# Substitutions in a nanobody against a BON domain-containing protein

The target is a BON domain-containing protein from Nitrogeniibacter.

Target sequence: MNTRLAYAAVLVTTAAAFGLARPVSAGDAGSFYRMAMSEAAADAAIKGKVEAVLAMERTLHGTDILVDVKGGVILLSGEVDTAGQRDKAGRLASGVEGVKKVMNELMVGEHG

Starting nanobody (numbered sequentially, like the target): DVQLVESGGGLVQAGGSLRLSCAASGFTLSDNSMYWGRQAPGKGREWVSGIHHYFGIKAYASSVKGRFTISRDNAKNTLYLQMNNLKPEDTALYYCVKAVSIVDEDGNVVTLSHYWGQGTQVTVSS

The predicted pose of the binder on its target:
């Protein structure tokens, strides 16, 4: 986690792999442009990563999985076809950095 | 004993609205994740909407998002589904569903099974 650049808010990064970094003032010449990430911003980043991991998994293609994140807790909602898919989605979500807990509430559907 | 009693179904013209109710007994509704499911003629059961007990997060199947609203009244131990702009493809038997979950070794919650009510019929004519 480095030195330079950044988007979004991108205004800063505090020294070293952050623990909770406090914002650095704009007067820190040559320092990392840093912003303390809000809980909502951290949750949005986690949500995107979880969604990406689920979307890349072939065995979950065609399922309708909804991801919500609050305070690092993941909620998986919607429907999958098999218990294996439910369990796979939960495992993939739990492996994402920053995830504290997974609430795997996927319904395994019945096909008529 | 868990009981889920749905009501509020009926016949309605396309574009119309209905509000479904689910009276729950044998458990505290707000302590449990609750769903609405449906079964259209000749099809399997499908998840429609859920309300998560933690944080009260609401989720909707893409086919109903923007038209249906899940809610609950904790004092009455009752779950609701407000259905607006109904379409013929919404015709189904609608079920109130209670999630049955476990906590695994890592502290994660997994929903393993469900209690289903008897259902209330919604028929949308074109």
């Amino acid at each position: 986690m480095n030195t330079r650049l950044a988007y979004a808010a991108v205004l800063v990064t505090t020294a070293a792999a952050f623990g909770l970094a406090r914002p650095v003032s704009a007067g820190d010449a040559g320092s990392f442009y840093r912003m303390a990430m809000s809980e909502a911003a951290a949750d949005a980043a986690i949500k995107g990563k979880v969604e990406a991991v689920l979307a890349m998994e072939r065995t979950l293609h065609g399922t309708d999985i909804l991801v919500d994140v609050k305070g690092g807790v993941i909620l998986l909602s919607g429907e999958v076809d098999t218990a294996g898919q439910r369990d796979k989605a939960g495992r993939l979500a739990s492996g994402v950095e920053g995830v504290k807990k997974v609430m795997n509430e996927l319904m395994v559907g019945e096909h008529g | 004993d868990v009981q889920l009693v749905e009501s509020g179904g009926g016949l309605v013209q396309a574009g119309g609205s209905l509000r479904l109710s689910c009276a729950a007994s044998g458990f505290t509704l707000s302590d449990n994740s609750m769903y609405w499911g449906r079964q259209a003629p000749g099809k399997g059961r499908e998840w429609v909407s859920g309300i998560h007990h933690y944080f009260g997060i609401k989720a909707y199947a893409s086919s109903v998002k923007g038209r249906f609203t899940i809610s609950r009244d904790n004092a009455k131990n009752t779950l609701y589904l407000q259905m607006n702009n109904l379409k013929p493809e919404d015709t189904a038997l609608y079920y109130c569903v209670k999630a049955v979950s476990i906590v695994d070794e890592d502290g994660n919650v997994v929903t393993l099974s469900h209690y289903w009510g008897q259902g209330t019929q919604v028929t949308v004519s074109s």

All structures and binding outcomes described here are computed predictions rather than measurements.

## Round 1: Leu112→Asp

Q: What does Leu112→Asp do in the nanobody's CDR3 loop?

A: The calculation strongly disfavors it, so the starting design remains the parent sequence, the best so far. Leu112 only grazes target Arg86, yet with aspartate the nanobody cannot be placed reliably. So faint a contact does not explain the loss; leucine may help shape the loop.

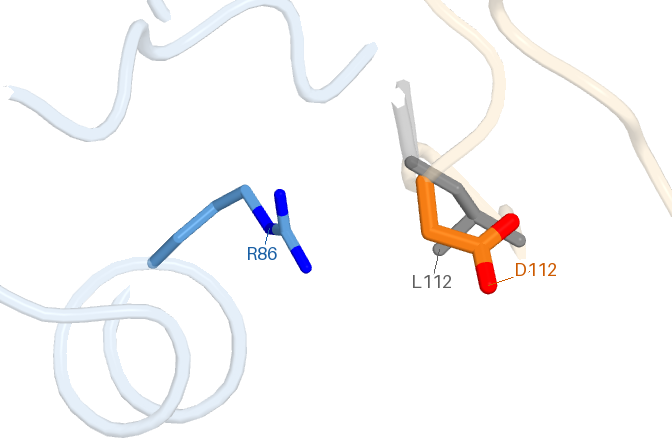
Leu112→Asp near target Arg86, with the old side chain gray, the new one orange and target residues blue. Here and below, any dashes link polar atoms that lie close in one sampled model; the text counts only contacts that most of the models share.

## Round 2: Val110→Lys

Q: How does Val110→Lys in CDR3 fare?

A: The calculation is indifferent, and valine stays. Both side chains rest against target Arg86. Lysine adds a salt bridge to target Asp87 but brings its positive charge close to the arginine, so attraction and repulsion may cancel.

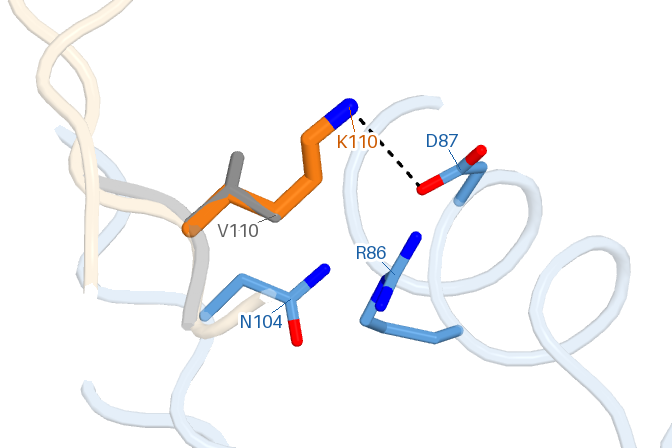
Val110→Lys with target Arg86, Asp87 and Asn104.

## Round 3: Thr111→Tyr

Q: What follows from Thr111→Tyr in CDR3?

A: It is heavily disfavored and dropped. Thr111 hydrogen-bonds through its backbone to target Arg86 and the backbone of target Asn104, and lies against target Glu105. With tyrosine, no dependable binding arrangement emerges, perhaps because the ring cannot fit where the chains run so close.

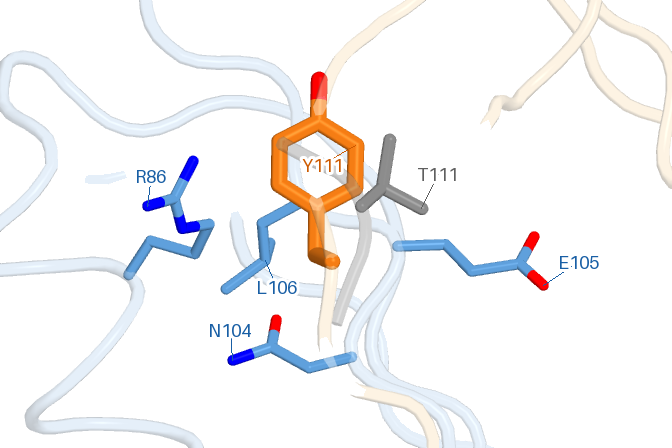
Thr111→Tyr with target Arg86, Asn104, Glu105 and Leu106.

## Round 4: Tyr54→Asp

Q: What is the effect of Tyr54→Asp in CDR2?

A: It comes out about level with the parent sequence, which is retained. Tyrosine leans on target Met103, whereas aspartate hardly reaches it, suggesting that this ring contributes little.

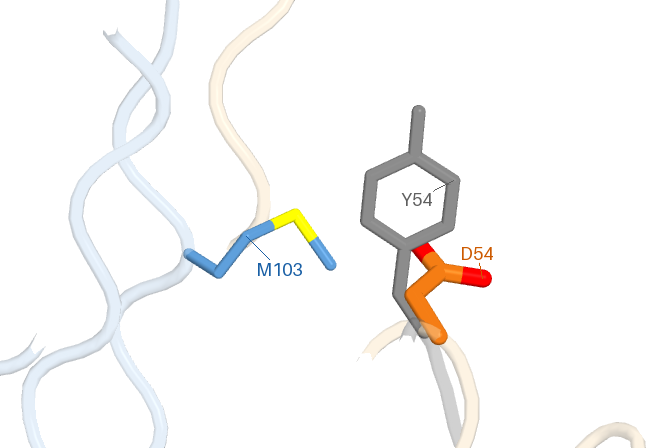
Tyr54→Asp beside target Met103.

## Round 5: Ser33→Glu and Gly107→Asn

Q: How do Ser33→Glu in CDR1 and Gly107→Asn in CDR3 fare together?

A: The pair is strongly disfavored and set aside. In the parent sequence, Ser33 hydrogen-bonds to target Glu105 and Gly107 just brushes target Lys101; the variant's placement is uncertain. Repulsion between glutamates is plausible, but losing glycine's flexibility could also matter.

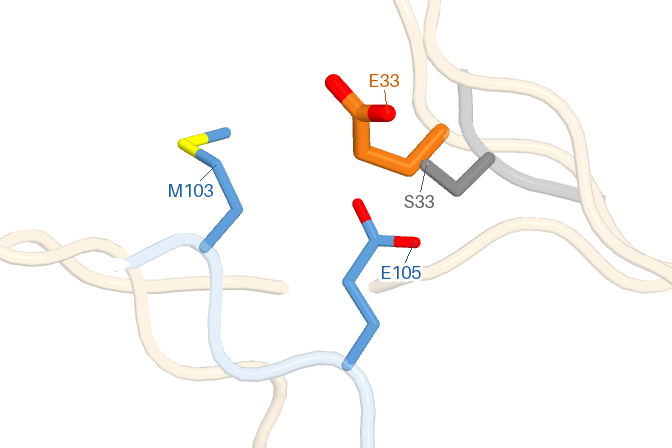
Ser33→Glu with target Met103 and Glu105.

## Round 6: Thr111→Ala

Q: What happens with Thr111→Ala in CDR3?

A: The calculation disfavors it, though less than tyrosine, and threonine stays. Alanine could in principle keep the backbone bonds to target Arg86 and Asn104, yet the complex is no longer modelled with confidence. Threonine's compact, branched side chain may hold this segment extended while fitting against target Glu105.

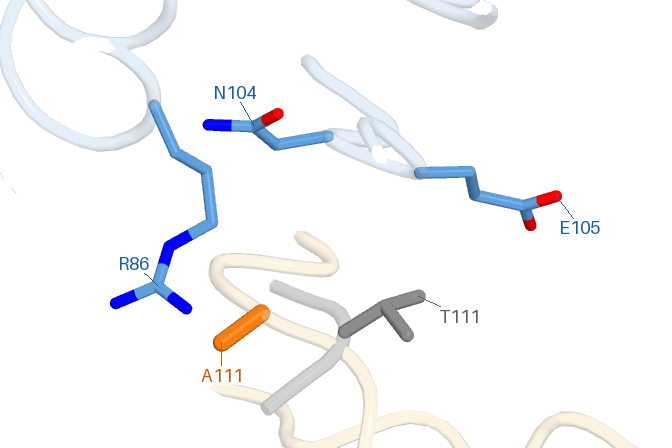
Thr111→Ala with target Arg86, Asn104 and Glu105.

## Round 7: Tyr35→Val

Q: What does Tyr35→Val in CDR1 do?

A: It makes little difference and is not adopted. Tyr35 hydrogen-bonds to the backbone of target Glu105 and sits against target Met107. Valine loses the bond and nearly all the packing, so the contacts do not explain this tolerance.

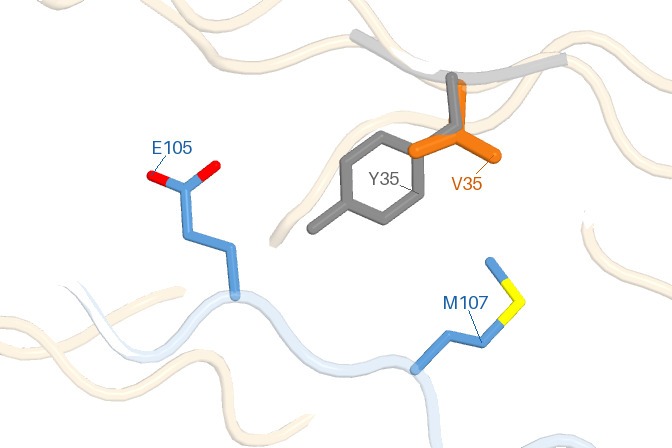
Tyr35→Val with target Glu105 and Met107.

## Round 8: Tyr54→Glu

Q: How does Tyr54→Glu in CDR2 compare with the parent sequence?

A: It is favored by the calculation and carried forward. Like aspartate, glutamate gives up most of tyrosine's contact with target Met103, which cannot account for the gain. Since aspartate was neutral, glutamate's longer reach may place the negative charge more usefully.

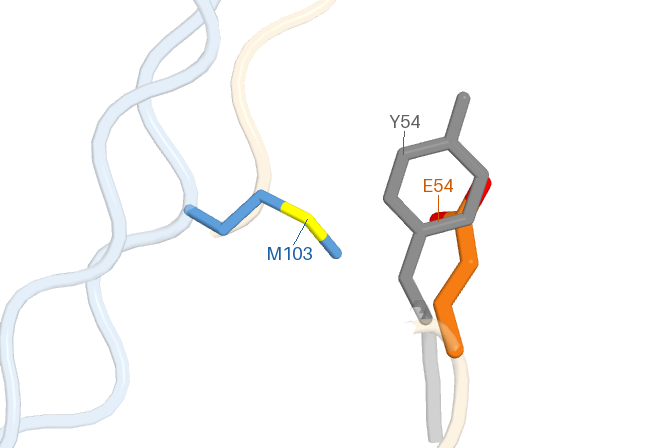
Tyr54→Glu beside target Met103.

## Round 9: Ser33→Thr and Ile57→Val

Q: What comes of pairing Ser33→Thr in CDR1 with Ile57→Val in CDR2?

A: The combination is disfavored, and neither is kept. Threonine preserves the hydrogen bond to target Glu105 and adds packing there, while valine, like isoleucine, meets target Asp68 and Leu75. Crowding at 33 or a looser fit at 57 is possible, but the contacts reveal no clear cause.

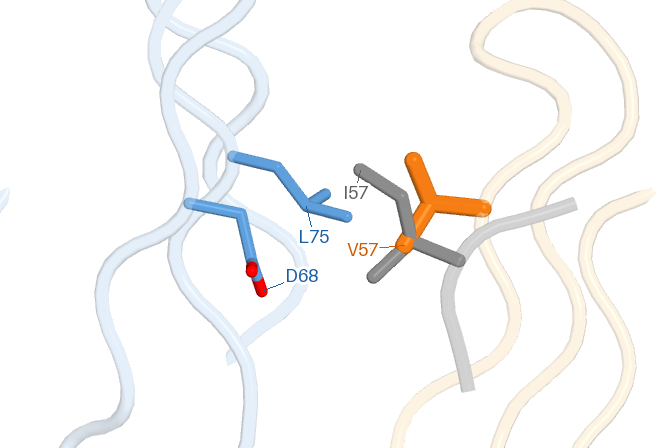
Ile57→Val with target Asp68 and Leu75.

## Round 10: Asn108→Leu and Val109→Arg

Q: How do Asn108→Leu and Val109→Arg in CDR3 fare?

A: Together they are sharply disfavored and discarded. Asn108 hydrogen-bonds to the backbone of target Val102. Val109 pairs backbone to backbone with target Val102 and Asn104 and lies against target Met103. The variant has no reliable placement, suggesting that one or both substitutions upset this sheet-like pairing.

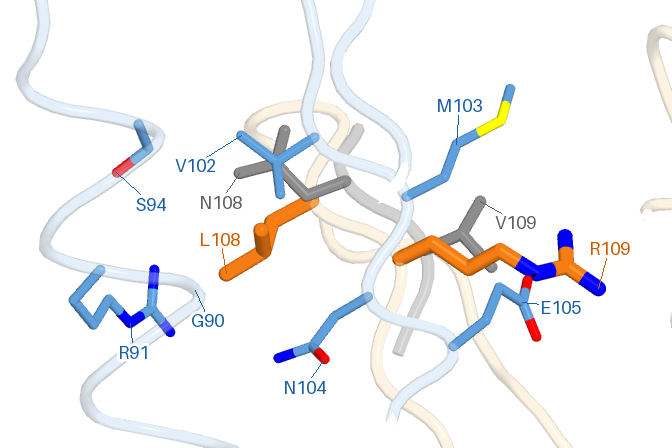
Asn108→Leu and Val109→Arg with target residues including Ser94, Val102, Met103 and Asn104.

## Round 11: His52→Asn

Q: What is the effect of His52→Asn in CDR2?

A: The calculation favors it, and Asn52 joins Glu54 in the parent sequence. Histidine and asparagine both touch target Leu75 and Glu105 and hydrogen-bond to the latter. Unchanged contacts leave the reason open, though the smaller amide may make that bond with less strain.

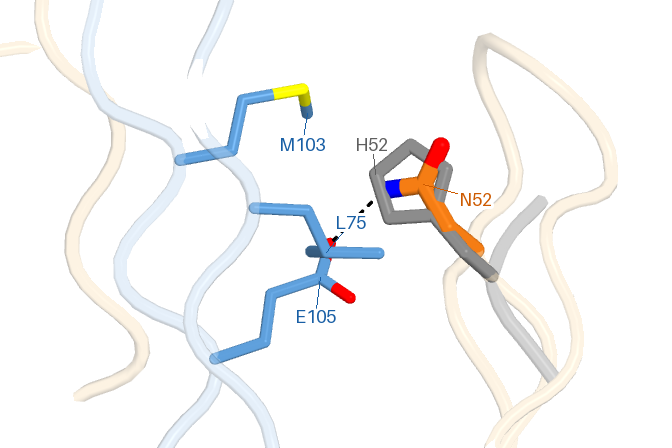
His52→Asn with target Leu75, Met103 and Glu105.

## Round 12: Phe55→Trp

Q: What happens with Phe55→Trp in CDR2?

A: Tryptophan is disfavored and not taken up. It keeps phenylalanine's contacts with target Lys70, Val73 and Met103 and adds target Asp68 and Leu75, but the nanobody's framework Trp47 loses touch with target Ser77. The larger ring may shift how the nanobody sits.

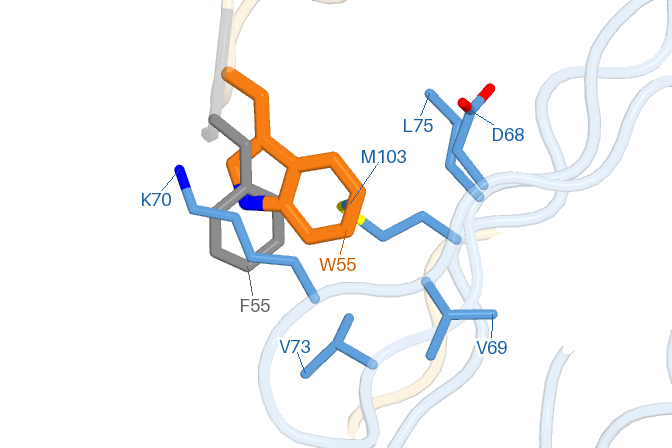
Phe55→Trp with target Asp68, Lys70, Val73, Leu75 and Met103.

## Round 13: Asn52→Tyr

Q: How does Asn52→Tyr in CDR2 fare?

A: It is strongly disfavored, so asparagine stays. Tyrosine still lies against target Leu75 and Glu105 and reaches target Ser77, but loses the hydrogen bond to Glu105. Nanobody Thr111 gains a bond to that glutamate, apparently too little to offset the lost bond or added bulk.

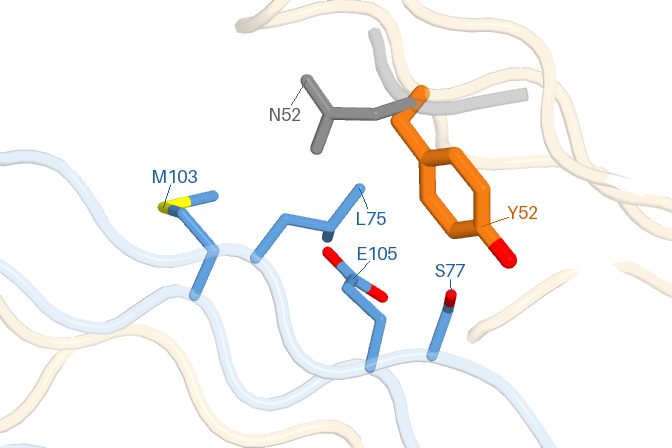
Asn52→Tyr with target Leu75, Ser77, Met103 and Glu105.

## Round 14: His53→Tyr and Phe55→Leu

Q: What do His53→Tyr and Phe55→Leu do together in CDR2?

A: The pair is favored, and both enter the parent sequence. Tyr53 settles against target Met103, which histidine only skimmed. Leu55 keeps the contacts with target Lys70, Val73 and Met103 and adds a hydrogen bond from its backbone to Lys70. Nanobody Asn52 also gains contact with Met103. The loop seems to fit more snugly, though neither substitution can be credited alone.

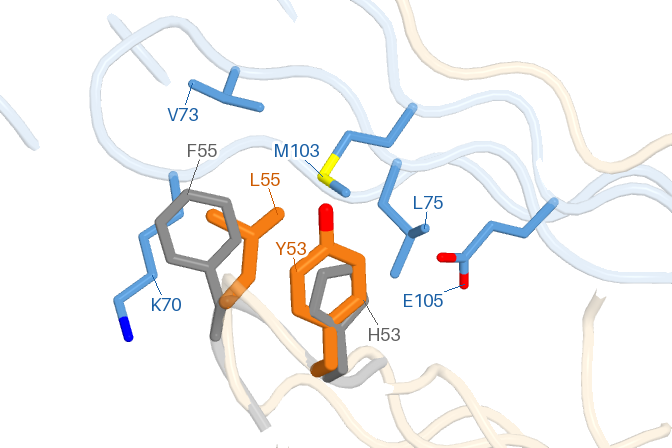
His53→Tyr and Phe55→Leu with target Lys70, Val73, Leu75, Met103 and Glu105.

## Round 15: Gly107→Tyr and His114→Tyr

Q: What follows from Gly107→Tyr and His114→Tyr in CDR3?

A: The calculation shows no real preference, and the parent sequence stands. Like glycine, Tyr107 scarcely meets target Lys101. Tyr114 retains histidine's contact with target Met107 and adds hydrogen bonds to the backbone of target Leu106 and Val108, which may merely replace bonds to water.

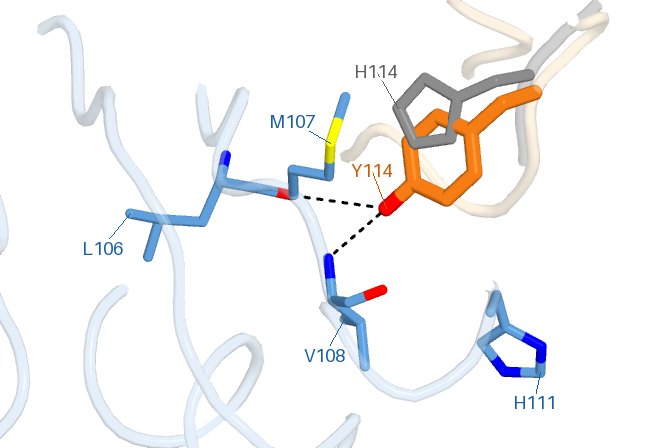
His114→Tyr with target Leu106, Met107, Val108 and His111.

## Round 16: Ser33→Asp

Q: What does Ser33→Asp in CDR1 do?

A: It is disfavored, and serine remains. Aspartate replaces a hydrogen bond to target Glu105 with a negative charge pressed against it. Nanobody Asn52 also loses its packing with Glu105, as does Tyr53 with target Met103. Repulsion probably disturbs the neighboring loop, consistent with the variant containing Glu33.

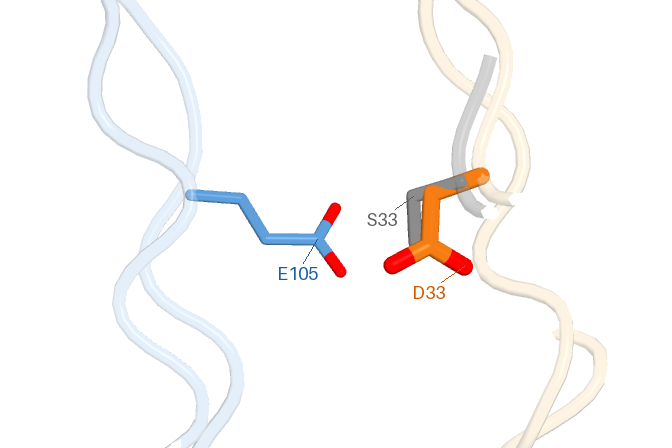
Ser33→Asp beside target Glu105.

## Round 17: Leu29→Val and His114→Glu

Q: How do Leu29→Val in CDR1 and His114→Glu in CDR3 fare?

A: The pair is neither favored nor disfavored, leaving the parent sequence unchanged. Neither residue at 29 makes lasting contact with the target. Glu114 trades histidine's packing against target Met107 for glancing contact with it and target Val108, suggesting a permissive position.

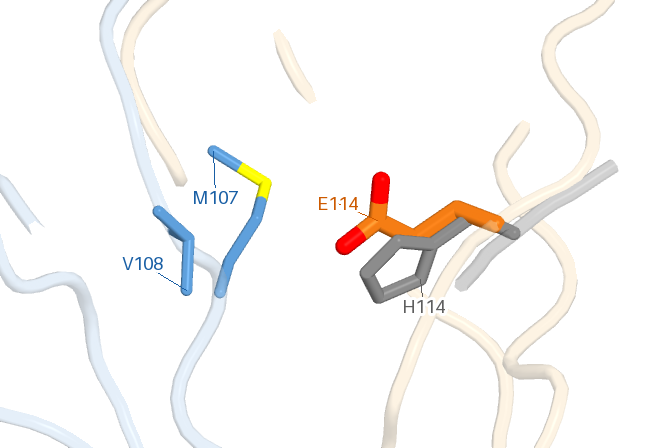
His114→Glu with target Met107 and Val108.

## Round 18: Leu55→Tyr and Ile57→Trp

Q: What comes of Leu55→Tyr with Ile57→Trp in CDR2?

A: The calculation disfavors the pair, which is dropped. Tyr55 still meets target Val73 and Met103 but loses both the hydrogen bond and the packing with target Lys70. Trp57 keeps target Leu75 while exchanging Asp68 for Lys70 and Val73. The two rings may compete for limited space.

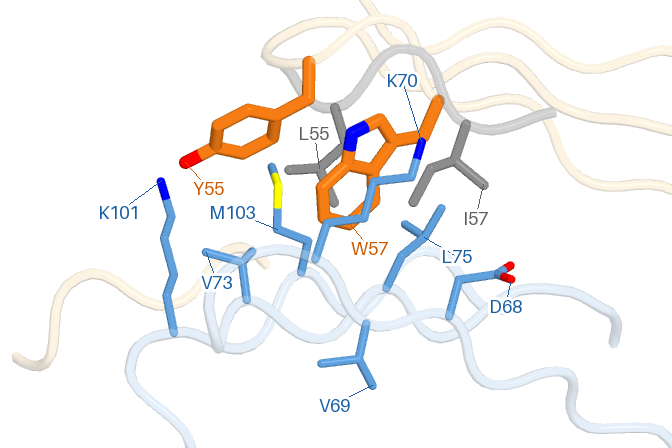
Leu55→Tyr and Ile57→Trp with target residues including Asp68, Lys70, Val73, Leu75 and Met103.

## Round 19: Asn52→Ser and Ile57→Ala

Q: What happens with Asn52→Ser and Ile57→Ala in CDR2?

A: This variant is heavily disfavored, and the parent sequence holds. Ser52 keeps the bond to target Glu105 and contact with target Leu75, but loses packing against Met103 and Glu105. Ala57 hardly reaches target Asp68 and Leu75, and nanobody Leu55 lets go of target Lys70 and Met103. Shrinking both side chains probably leaves the loop poorly supported.

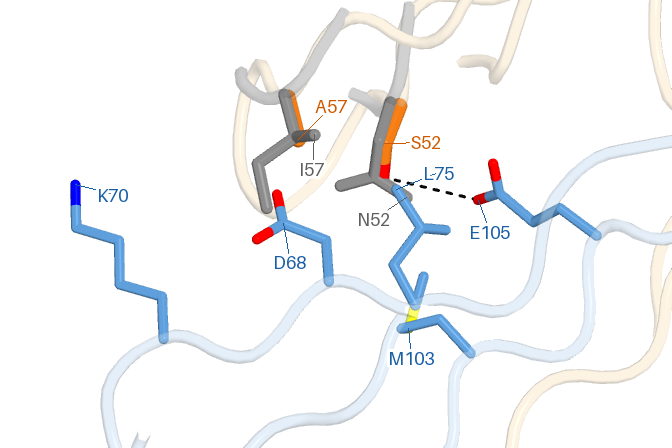
Asn52→Ser and Ile57→Ala with target Asp68, Lys70, Leu75, Met103 and Glu105.

## The final design: His52→Asn, His53→Tyr, Tyr54→Glu and Phe55→Leu

The best design is the parent sequence from round 14, with all four substitutions in CDR2. The calculation strongly favors it over the start, and its interface is predicted with confidence.

Final sequence: DVQLVESGGGLVQAGGSLRLSCAASGFTLSDNSMYWGRQAPGKGREWVSGINYELGIKAYASSVKGRFTISRDNAKNTLYLQMNNLKPEDTALYYCVKAVSIVDEDGNVVTLSHYWGQGTQVTVSS

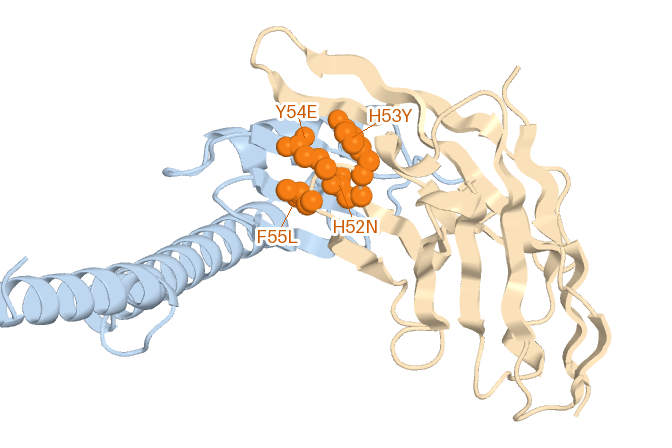
The final complex, with the target pale blue, the nanobody pale orange and side chains that differ from the start as orange spheres.

## What this target wants from a binder

The predictions favor a CDR3 that pairs with the target strand from Val102 to Asn104. That means keeping the nanobody's polar Asn108 and compact, branched Val109 and Thr111, although the first two were changed only together. Side chains matter even where the backbone makes the bonds: tyrosine and alanine at 111 are both disfavored, as is aspartate in place of hydrophobic Leu112.

Around target Glu105, the preference is for small, neutral hydrogen-bond donors, namely nanobody Ser33 and Asn52. In the rest of CDR2, the favored design sets aromatic Tyr53 against target Met103, and medium-sized aliphatic Leu55 and Ile57 across target Asp68, Lys70, Val73 and Leu75. Its Glu54 forms a salt bridge with target Lys101 in the final model, a possible reason for preferring the longer acid, though that bridge is not seen in round 8.

Nanobody framework residues Arg45, Trp47 and Trp116 also contact the target but are untested, while positions 35, 110 and 114 tolerate the substitutions tried without gain. For predicted binding, the things to avoid are an acid at nanobody position 33, a bulky ring at 52 or 111, oversized aromatics across 55 and 57, and shrinking 52 and 57 together.